# Nanobody edits at a helical site on an AraC/XylS family regulator

A surface that mixes exposed nonpolar side chains with polar and basic ones poses a double problem: a binder must cover the greasy parts while compensating any polar group that it strips of water. The target here, an AraC/XylS family transcriptional regulator from Enterobacteriaceae, presented such a surface across its helices and adjoining loops. The binder was a 113-residue nanobody.

Target sequence, possibly a single domain: MRARCSSSGSRICPAQVRQLIMLSPAQAWSVSRVAKMLFLGESTLRRRLQQESQSFRQIVEEVRMAHALGQLQTTSRPIGEIAQNSGYQSGSRFTARFRQHYGLLPKHVR

Starting nanobody: DVQLVESGGGLVQPGGSLRLSCAASESISNFNMMAWYRQGPGEQRELVAVILDNGSTYYADSVKGRFTISRDNAKNMVYLLMSNLRPEDTAVYYCNRAPGQPWGQGTQVTVSS

In silico complex, binder last:
């Protein structure tokens, strides 16, 4: 039995979307692009994520923040480089969103 | 304006293997994502596997551990190595950008005893 967002098991959609965004967290992901990749209507994808109490924007941020945390804890790369590789063009915006998400500054998790 | 030609399909018994090939009319090094899709009888086209130009891959849960996507930018080729094939893998297989158009003719894979 396969697990797809297009099937009736709607709780699968967040995991599948997360896996696609994890391919390249820094890309300009949109609900429209992911819906096309999954052969779903955009409104259908939004509705199925909402049924799992999630939004597309929240999933993108979760993936980007998890990616950044992993980089901070496993490498000595500059924080600005990690921000860019996680999809943030501004180091200050990255730091603000990271702190909002984790309650800590990026330098404090290394 | 990109033409894609899929090949390598055929009739195979359950448990068998096939390697699908996708030839592109333009350099695939210009496309960061290439993918294989499939469409079974009476079904919608579904995403099977994705490969990025940096080698990162995604697989649908139904094929994970059995299928391997690869790309050869120098030869302008994308491949799908399918092993331990099952009847439910029966479909027309297409390659494309993810997402992208136009679609090729596809290559038929039939898994039947």
């Amino acid at each position: 039995m396969r697990a797809r967002c297009s099937s009736s098991g709607s709780r699968i959609c967040p995991a599948q979307v997360r896996q696609l965004i994890m391919l390249s967290p820094a890309q300009a992901w949109s609900v429209s692009r992911v819906a096309k990749m999954l052969f779903l209507g955009e409104s259908t994808l939004r509705r199925r994520l909402q049924q799992e109490s999630q939004s597309f924007r929240q999933i993108v941020e979760e993936v980007r923040m998890a990616h950044a945390l992993g980089q901070l804890q496993t490498t000595s790369r500059p924080i600005g480089e990690i921000a860019q590789n996680s999809g943030y063009q501004s180091g200050s915006r990255f730091t603000a969103r990271f702190r909002q998400h984790y309650g800590l500054l990026p330098k404090h998790v290394r | 304006d990109v033409q894609l030609v899929e090949s390598g399909g055929g009739l195979v018994q359950p448990g068998g293997s096939l390697r699908l090939s996708c030839a592109a009319s333009e350099s695939i090094s210009n496309f960061n994502m290439m993918a294989w899709y499939r469409q079974g009888p009476g079904e919608q086209r579904e995403l099977v596997a994705v490969i990025l130009d940096n080698g990162s891959t995604y697989y649908a849960d139904s094929v994970k551990g059995r299928f391997t996507i690869s790309r050869d930018n120098a030869k302008n080729m994308v491949y799908l190595l399918m092993s331990n094939l099952r009847p439910e893998d029966t479909a027309v297989y297409y390659c494309n950008r993810a997402p992208g158009q136009p679609w090729g003719q596809g290559t038929q894979v039939t898994v039947s005893s």

All structures and binding changes were computational predictions, and none was confirmed by measurement.

In the starting model, binder CDR2 residues V50, L52 and Y58 gathered around target L23, with Y58 also reaching target Q19 and L20. In CDR1, M33 rested on target W29. In CDR3, A98 met target M37, and P99 lay against target R33 and K36. Framework residues Y37, R45 and W103 contacted target F39.

A script chose the edits, all in the binder. Each mutant was made from the best design so far, called the parent.

## The CDR loops facing target L23, W29 and K36

Given N32->V and M33->S in CDR1 and Q101->R in CDR3, the mutant was expected to fall short of the parent in binding. It could not be placed reliably on the target. Serine may have been too short to replace methionine against target W29, although the edits were not separated.

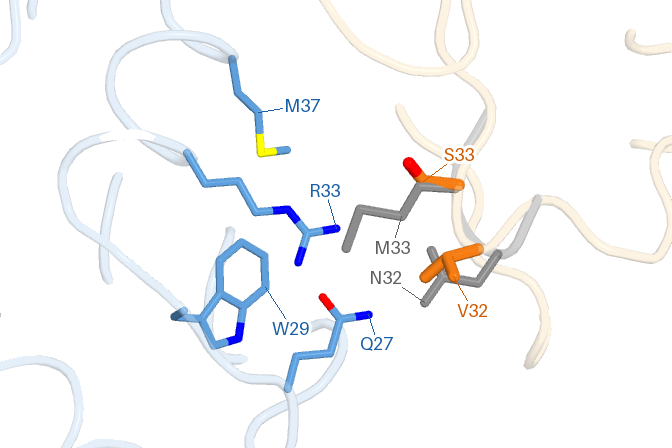
M33->S and N32->V are overlaid on the parent's pose, with old side chains gray, new ones orange, and target Q27, W29, R33 and M37 blue. In every panel, a dashed line is a polar contact in that particular model; the text goes by what most predictions agree on, which may be fewer bonds.

Swapping in V50->E, S56->G and Y58->D left a much weaker predicted binder, with no dependable pose. These CDR2 edits removed an aromatic ring and brought carboxylates toward target L23, where burying charge would probably be costly.

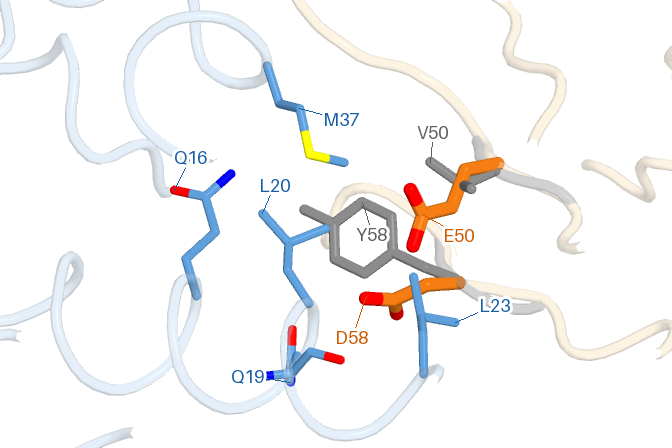
Y58->D and V50->E are overlaid on the parent's pose near target Q19, L20 and L23.

When L52->K, S56->E and P99->L were tried, modelled binding dropped sharply and the pose became uncertain. Charged residues replaced neutral ones beside target L23, while CDR3 lost the proline that had met target R33 and K36. Either change could have contributed.

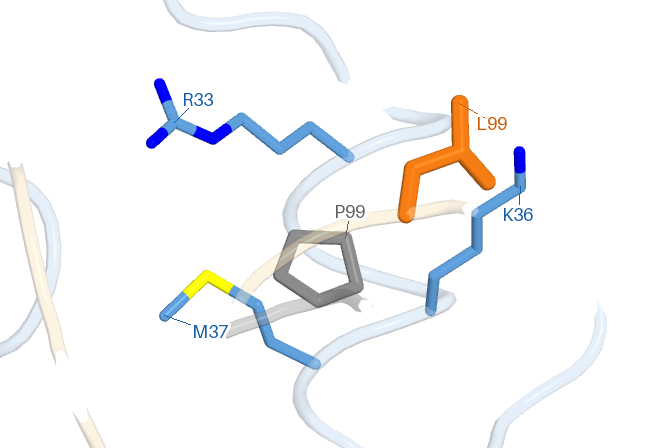
P99->L is overlaid on the parent's pose beside target R33, K36 and M37.

Relative to the parent, L52->M, T57->L and Y58->L made the predicted interaction far weaker. No reliable arrangement emerged, although every new side chain was nonpolar. The patch at target Q19, L20 and L23 may therefore have needed a particular shape, such as the flat ring of binder Y58.

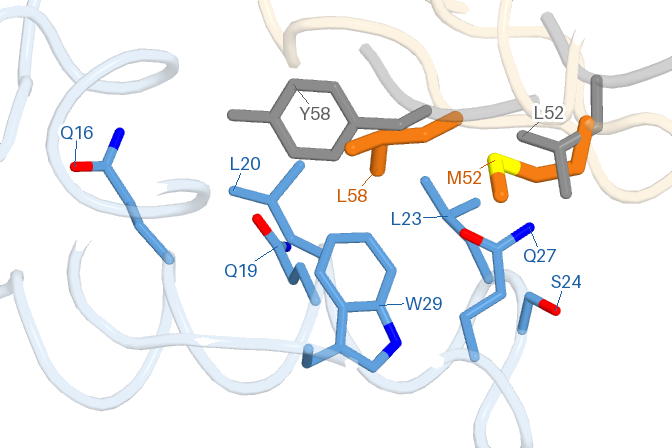
Y58->L and L52->M are shown with target Q19, L20, L23 and W29.

The mutant carrying M33->L, P99->S and Q101->R was computed to be a much worse binder than the parent. Its placement was unresolved. Branched leucine may have fitted target W29 less well than flexible methionine, and losing proline may have loosened CDR3.

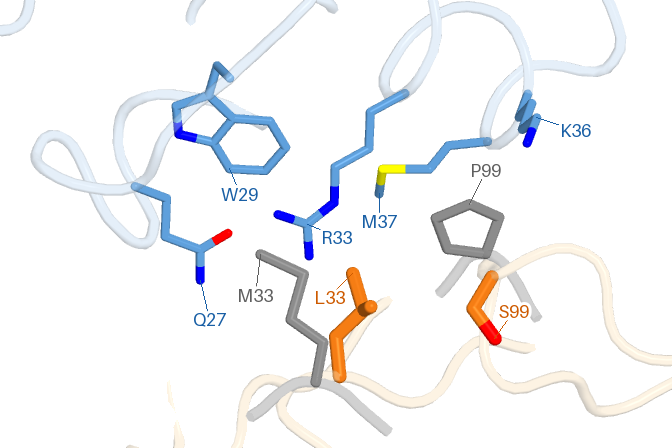
M33->L and P99->S are shown with target W29, R33 and K36.

Judged against the parent, M33->F alone conferred greatly diminished predicted binding. A rigid ring apparently could not simply take the place of methionine against target W29 in this background, but without a trustworthy pose the cause stayed unclear.

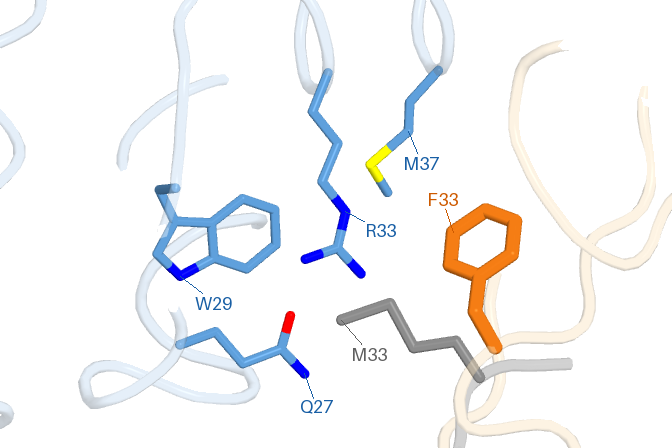
M33->F is shown among target Q27, W29, R33 and M37.

Given M33->F together with L52->Y and S56->P, the mutant was expected to roughly equal the parent in binding. Binder F33 lay against target M37 instead of W29. Binder Y52 contacted target L23, S24 and W29 and hydrogen-bonded to the backbone of target L20. Binder P56 met target L23, which binder V50 and Y58 no longer touched. The CDR2 edits thus appeared to offset the cost of phenylalanine, perhaps by covering target W29. The starting design remained the parent.

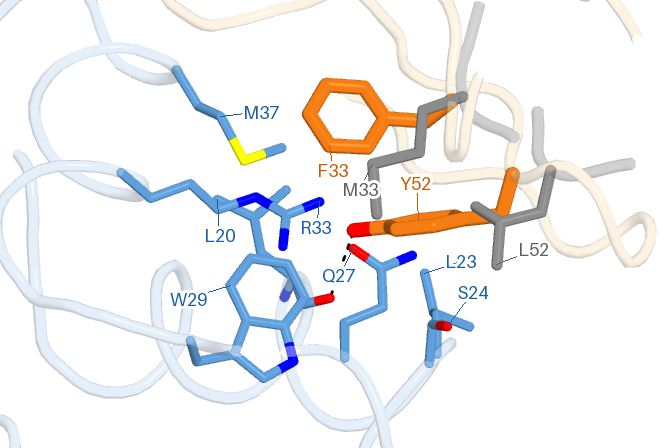
L52->Y and M33->F are shown with target L20, L23, W29 and M37.

## Target L23 and its polar surroundings

Swapping in N32->H left a weaker predicted binder. The original CDR1 asparagine had only grazed target Q27 and R33. The bulkier imidazole may have suited that polar spot poorly, although no dependable pose was available to show how.

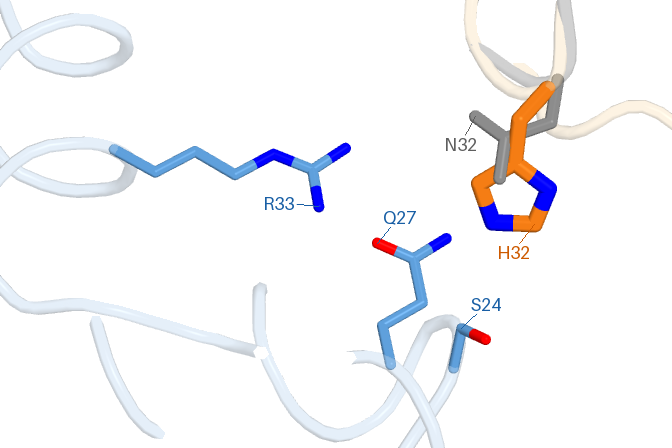
N32->H is overlaid on the parent's pose near target S24, Q27 and R33.

With N32->G, L52->K and S56->N, modelled binding fell steeply, and the complex was poorly defined. Lysine again replaced a leucine that had rested on target L23, a plausible penalty, while glycine may have made CDR1 more flexible.

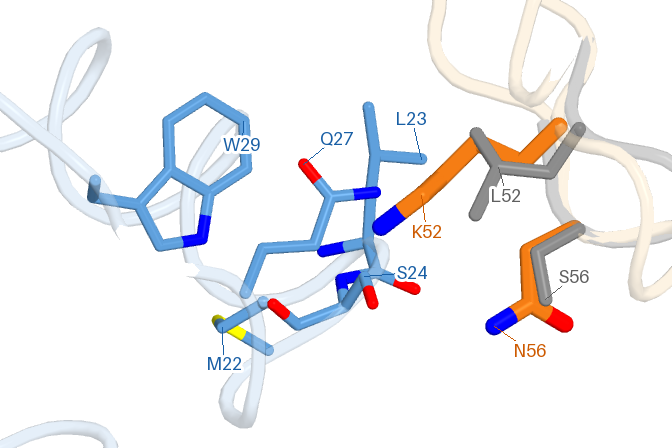
L52->K and S56->N are overlaid on the parent's pose near target L23, S24 and W29.

Relative to the parent, V50->G, L52->E and P99->L made the computed interaction much weaker, leaving no credible pose. Removing the valine side chain and replacing leucine with an acid probably stripped nonpolar cover from target L23. The share of the CDR3 edit was unknown.

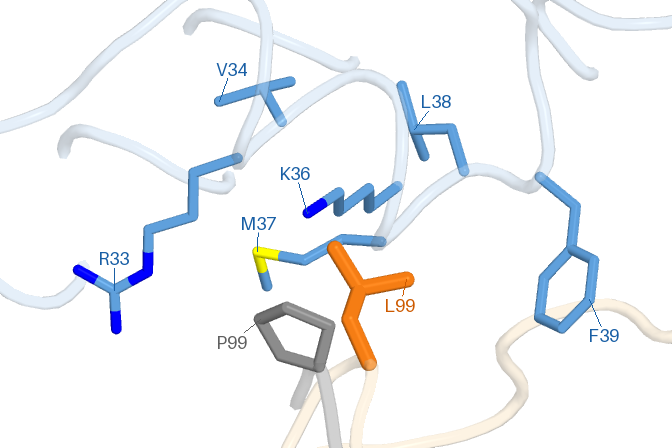
P99->L is overlaid on the parent's pose beside target R33, K36, M37 and F39.

The S56->E mutant was predicted to be a far worse binder than the parent. Serine had only brushed target L23, so lost contact hardly explained the effect, and the mutant had no reliable pose. A carboxylate beside that leucine may have been difficult to keep hydrated.

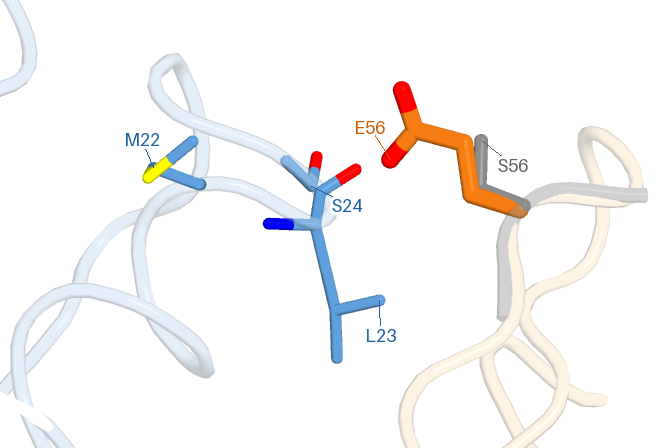
S56->E is overlaid on the parent's pose near target M22, L23 and S24.

Judged against the parent, L52->Q, A98->L and P99->K conferred much poorer modelled binding, with uncertain geometry. Possible causes included a polar amide against target L23, crowding at target M37, and repulsion between the new lysine and target R33 and K36.

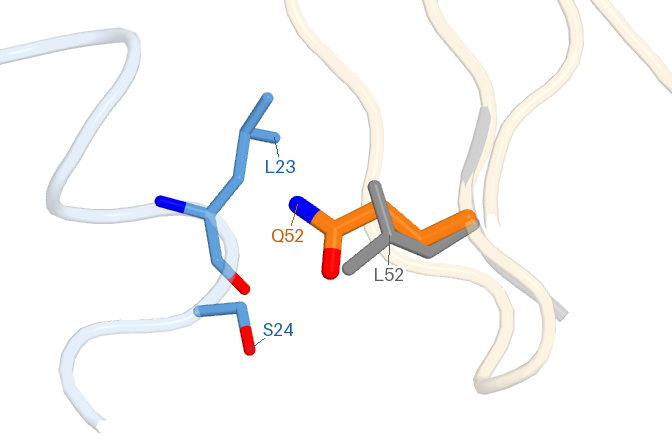
L52->Q is overlaid on the parent's pose beside target L23 and S24.

Given N32->D, the mutant was expected to far surpass the parent in binding. Where asparagine had made only glancing contact, aspartate formed a hydrogen bond to target Q27. It is nearly the same size but a stronger acceptor, and its charge probably suited nearby target R33. This mutant became the parent.

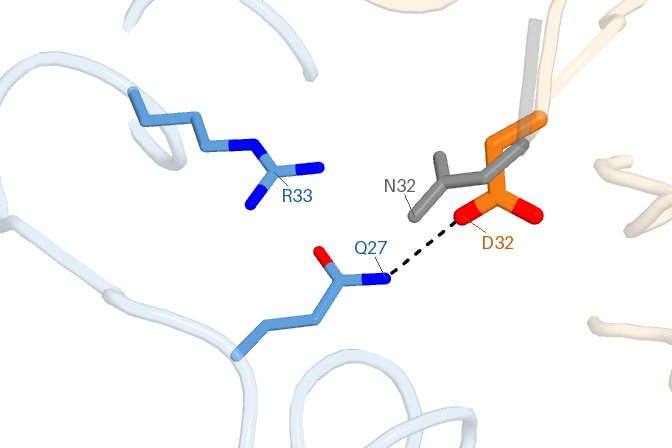
N32->D is shown with target Q27 and R33.

Swapping S56->D into this parent left a much weaker predicted binder that could not be positioned with confidence. Both acids had now been costly as single edits beside target L23, which suggested that charge mattered more than length at binder position 56.

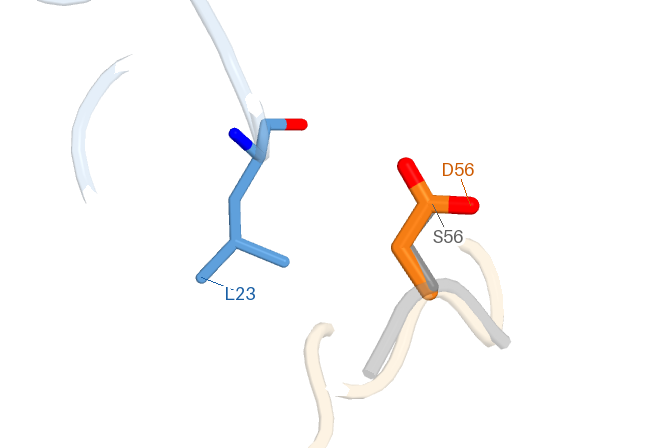
S56->D is overlaid on the parent's pose beside target L23.

## The helical faces at target Q19 and M37

When M33->W, Y58->W and Y59->R were tried, modelled binding rose. In a shifted pose, binder W33 lay against target K36 and M37, whereas methionine had met W29. Binder W58 kept the tyrosine's contacts with target Q19, L20 and L23 and added a hydrogen bond to Q19, consistent with indole offering both a broad face and a donor. Binder R59 made no lasting contact.

Elsewhere, binder D32 gained a salt bridge to target R33, framework Y37 bonded to the backbone of target K36, and framework L47 reached target M37, while binder V50 and A98 lost their packing. No single edit could be credited, and all three were carried forward.

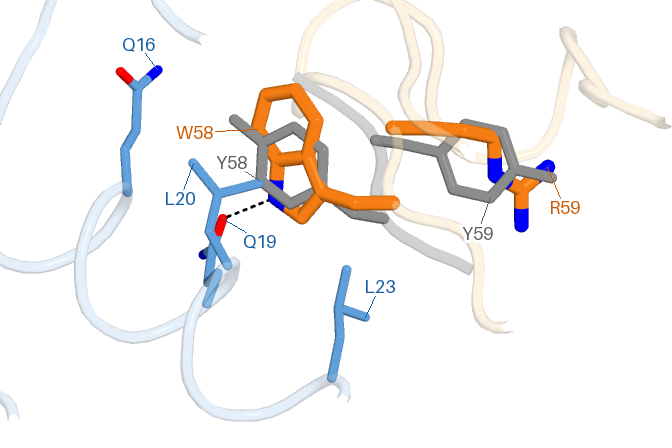
Y58->W and Y59->R are shown with target Q16, Q19, L20 and L23.

Relative to the new parent, L52->Q, T57->Y and W58->F made the predicted interaction weaker. Glutamine lost the leucine's close fit against target L23 and W29, and binder Y57 only skimmed target L23. Phenylalanine, which has no side-chain donor, touched target Q16 and Q19 without the hydrogen bond. The pose also moved, breaking the salt bridge from binder D32 to target R33, so the loss was probably spread across the interface.

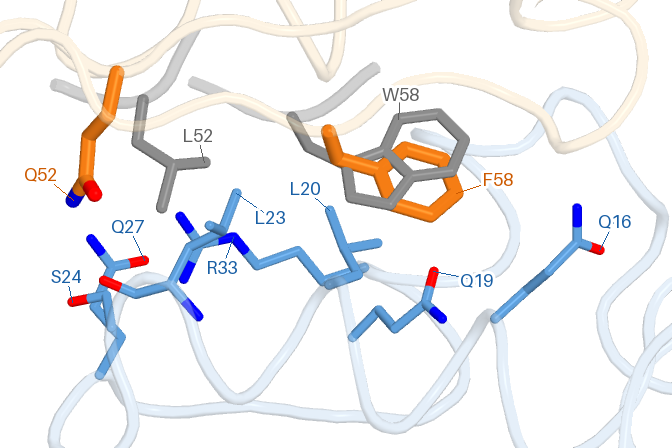
W58->F and L52->Q are shown with target Q16, Q19, L20 and L23.

The mutant with D32->S, W33->E and L52->R was computed to be a worse binder than the parent. In an altered pose, binder E33 took over the salt bridge to target R33, and binder R52 bonded to the backbone of target L23. However, the tryptophan's packing against target K36 and M37 disappeared, as did that of framework Y37 and L47 against M37. The new polar contacts apparently did not repay those losses.

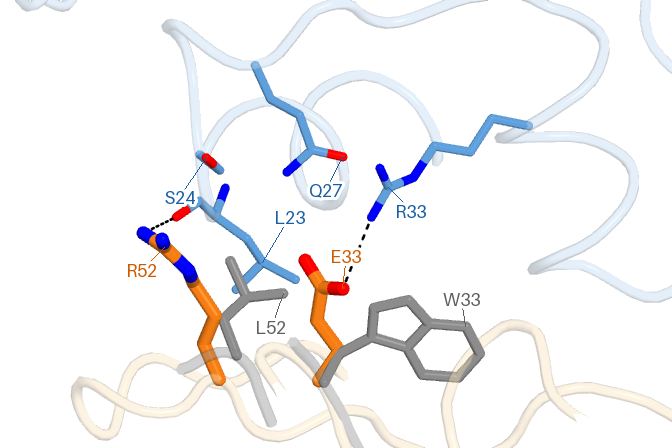
L52->R and W33->E are shown near target L23, S24 and R33, with the parent overlaid on the mutant's pose.

## The loop at target S24 and Q27

Judged against the parent, D53->N, N54->D and P99->G conferred improved predicted binding. The CDR2 edits moved a negative charge along by one residue. Binder N53 kept the hydrogen bond to target Q27, while binder D54 kept the bond to target S24 and added one to Q27. Binder G99 made no steady contact, where proline had only grazed target K36, and binder S56 lost a bond to the backbone of target L23. A better-placed carboxylate was a plausible explanation, although it was not isolated. All three edits passed into the parent.

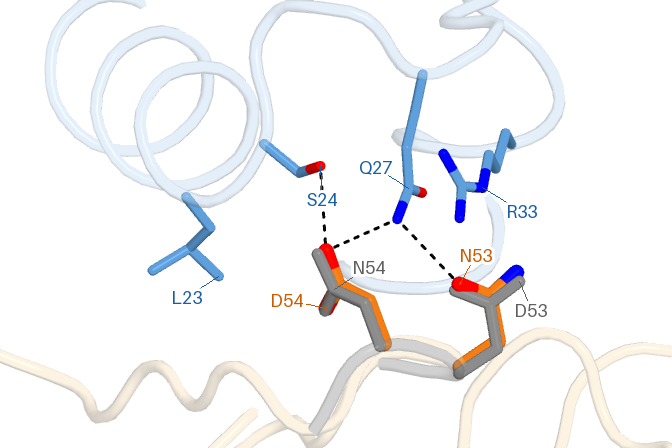
N54->D and D53->N are shown with target L23, S24, Q27 and R33.

Given L52->V, N53->D and D54->E, the mutant was expected to bind less well than the parent. The smaller valine still met target L23 but no longer W29, and neither binder D53 nor E54 held on to the target loop. As the pose shifted, binder D32 lost its salt bridge and binder W33 left target K36. Aspartate at position 53 had bonded to target Q27 earlier, so the longer glutamate, the adjacent acids or the shortened residue 52 seemed likelier causes.

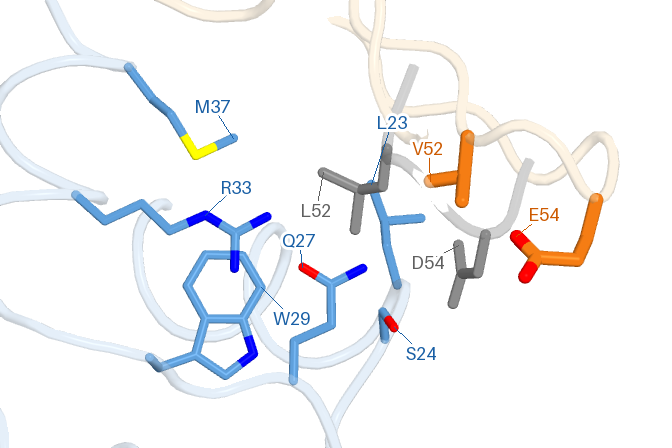
L52->V and D54->E are shown with target L23, S24, Q27 and W29.

## The whole interface

The best design carried N32->D, M33->W, D53->N, N54->D, Y58->W, Y59->R and P99->G, and was predicted to bind far better than the starting nanobody.

Final sequence: DVQLVESGGGLVQPGGSLRLSCAASESISNFDWMAWYRQGPGEQRELVAVILNDGSTWRADSVKGRFTISRDNAKNMVYLLMSNLRPEDTAVYYCNRAGGQPWGQGTQVTVSS

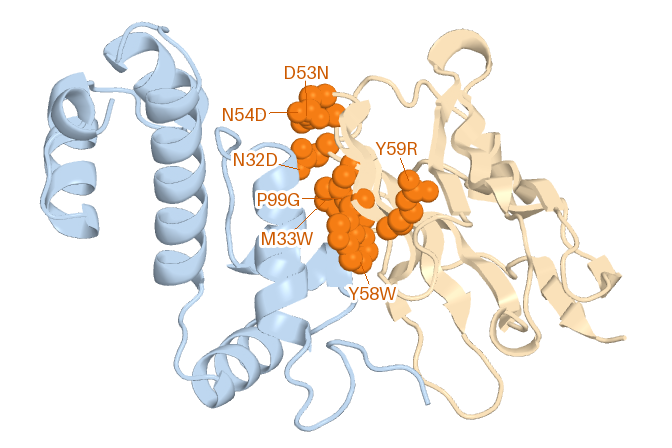
The final complex is shown with the target pale blue, the binder pale orange, and side chains that differ from the start as orange spheres.

The predictions favored broad nonpolar contacts bordered by short polar side chains. Binder L52 covered target L23 and W29, W58 spanned target Q16, Q19, L20 and L23, and W33 lay on target K36 and M37, although the tryptophans were only introduced together. The unedited framework residues Y37, R45, L47 and W103 held the target stretch from K36 to F39. Among the polar positions, the clearest preference was for aspartate at binder position 32, near target Q27 and R33. Binder N53 and D54 supplied hydrogen bonds to the target loop at S24 and Q27.

The predictions disfavored acids at binder position 56, histidine at 32 and, in the starting background, phenylalanine alone at 33. Less directly, combined edits argued against charge or glutamine at 52 and against losing the aromatic ring at 58. Overall, they favored keeping the cover over target L23 uncharged and placing short carboxylates where target S24, Q27 or R33 could partner them.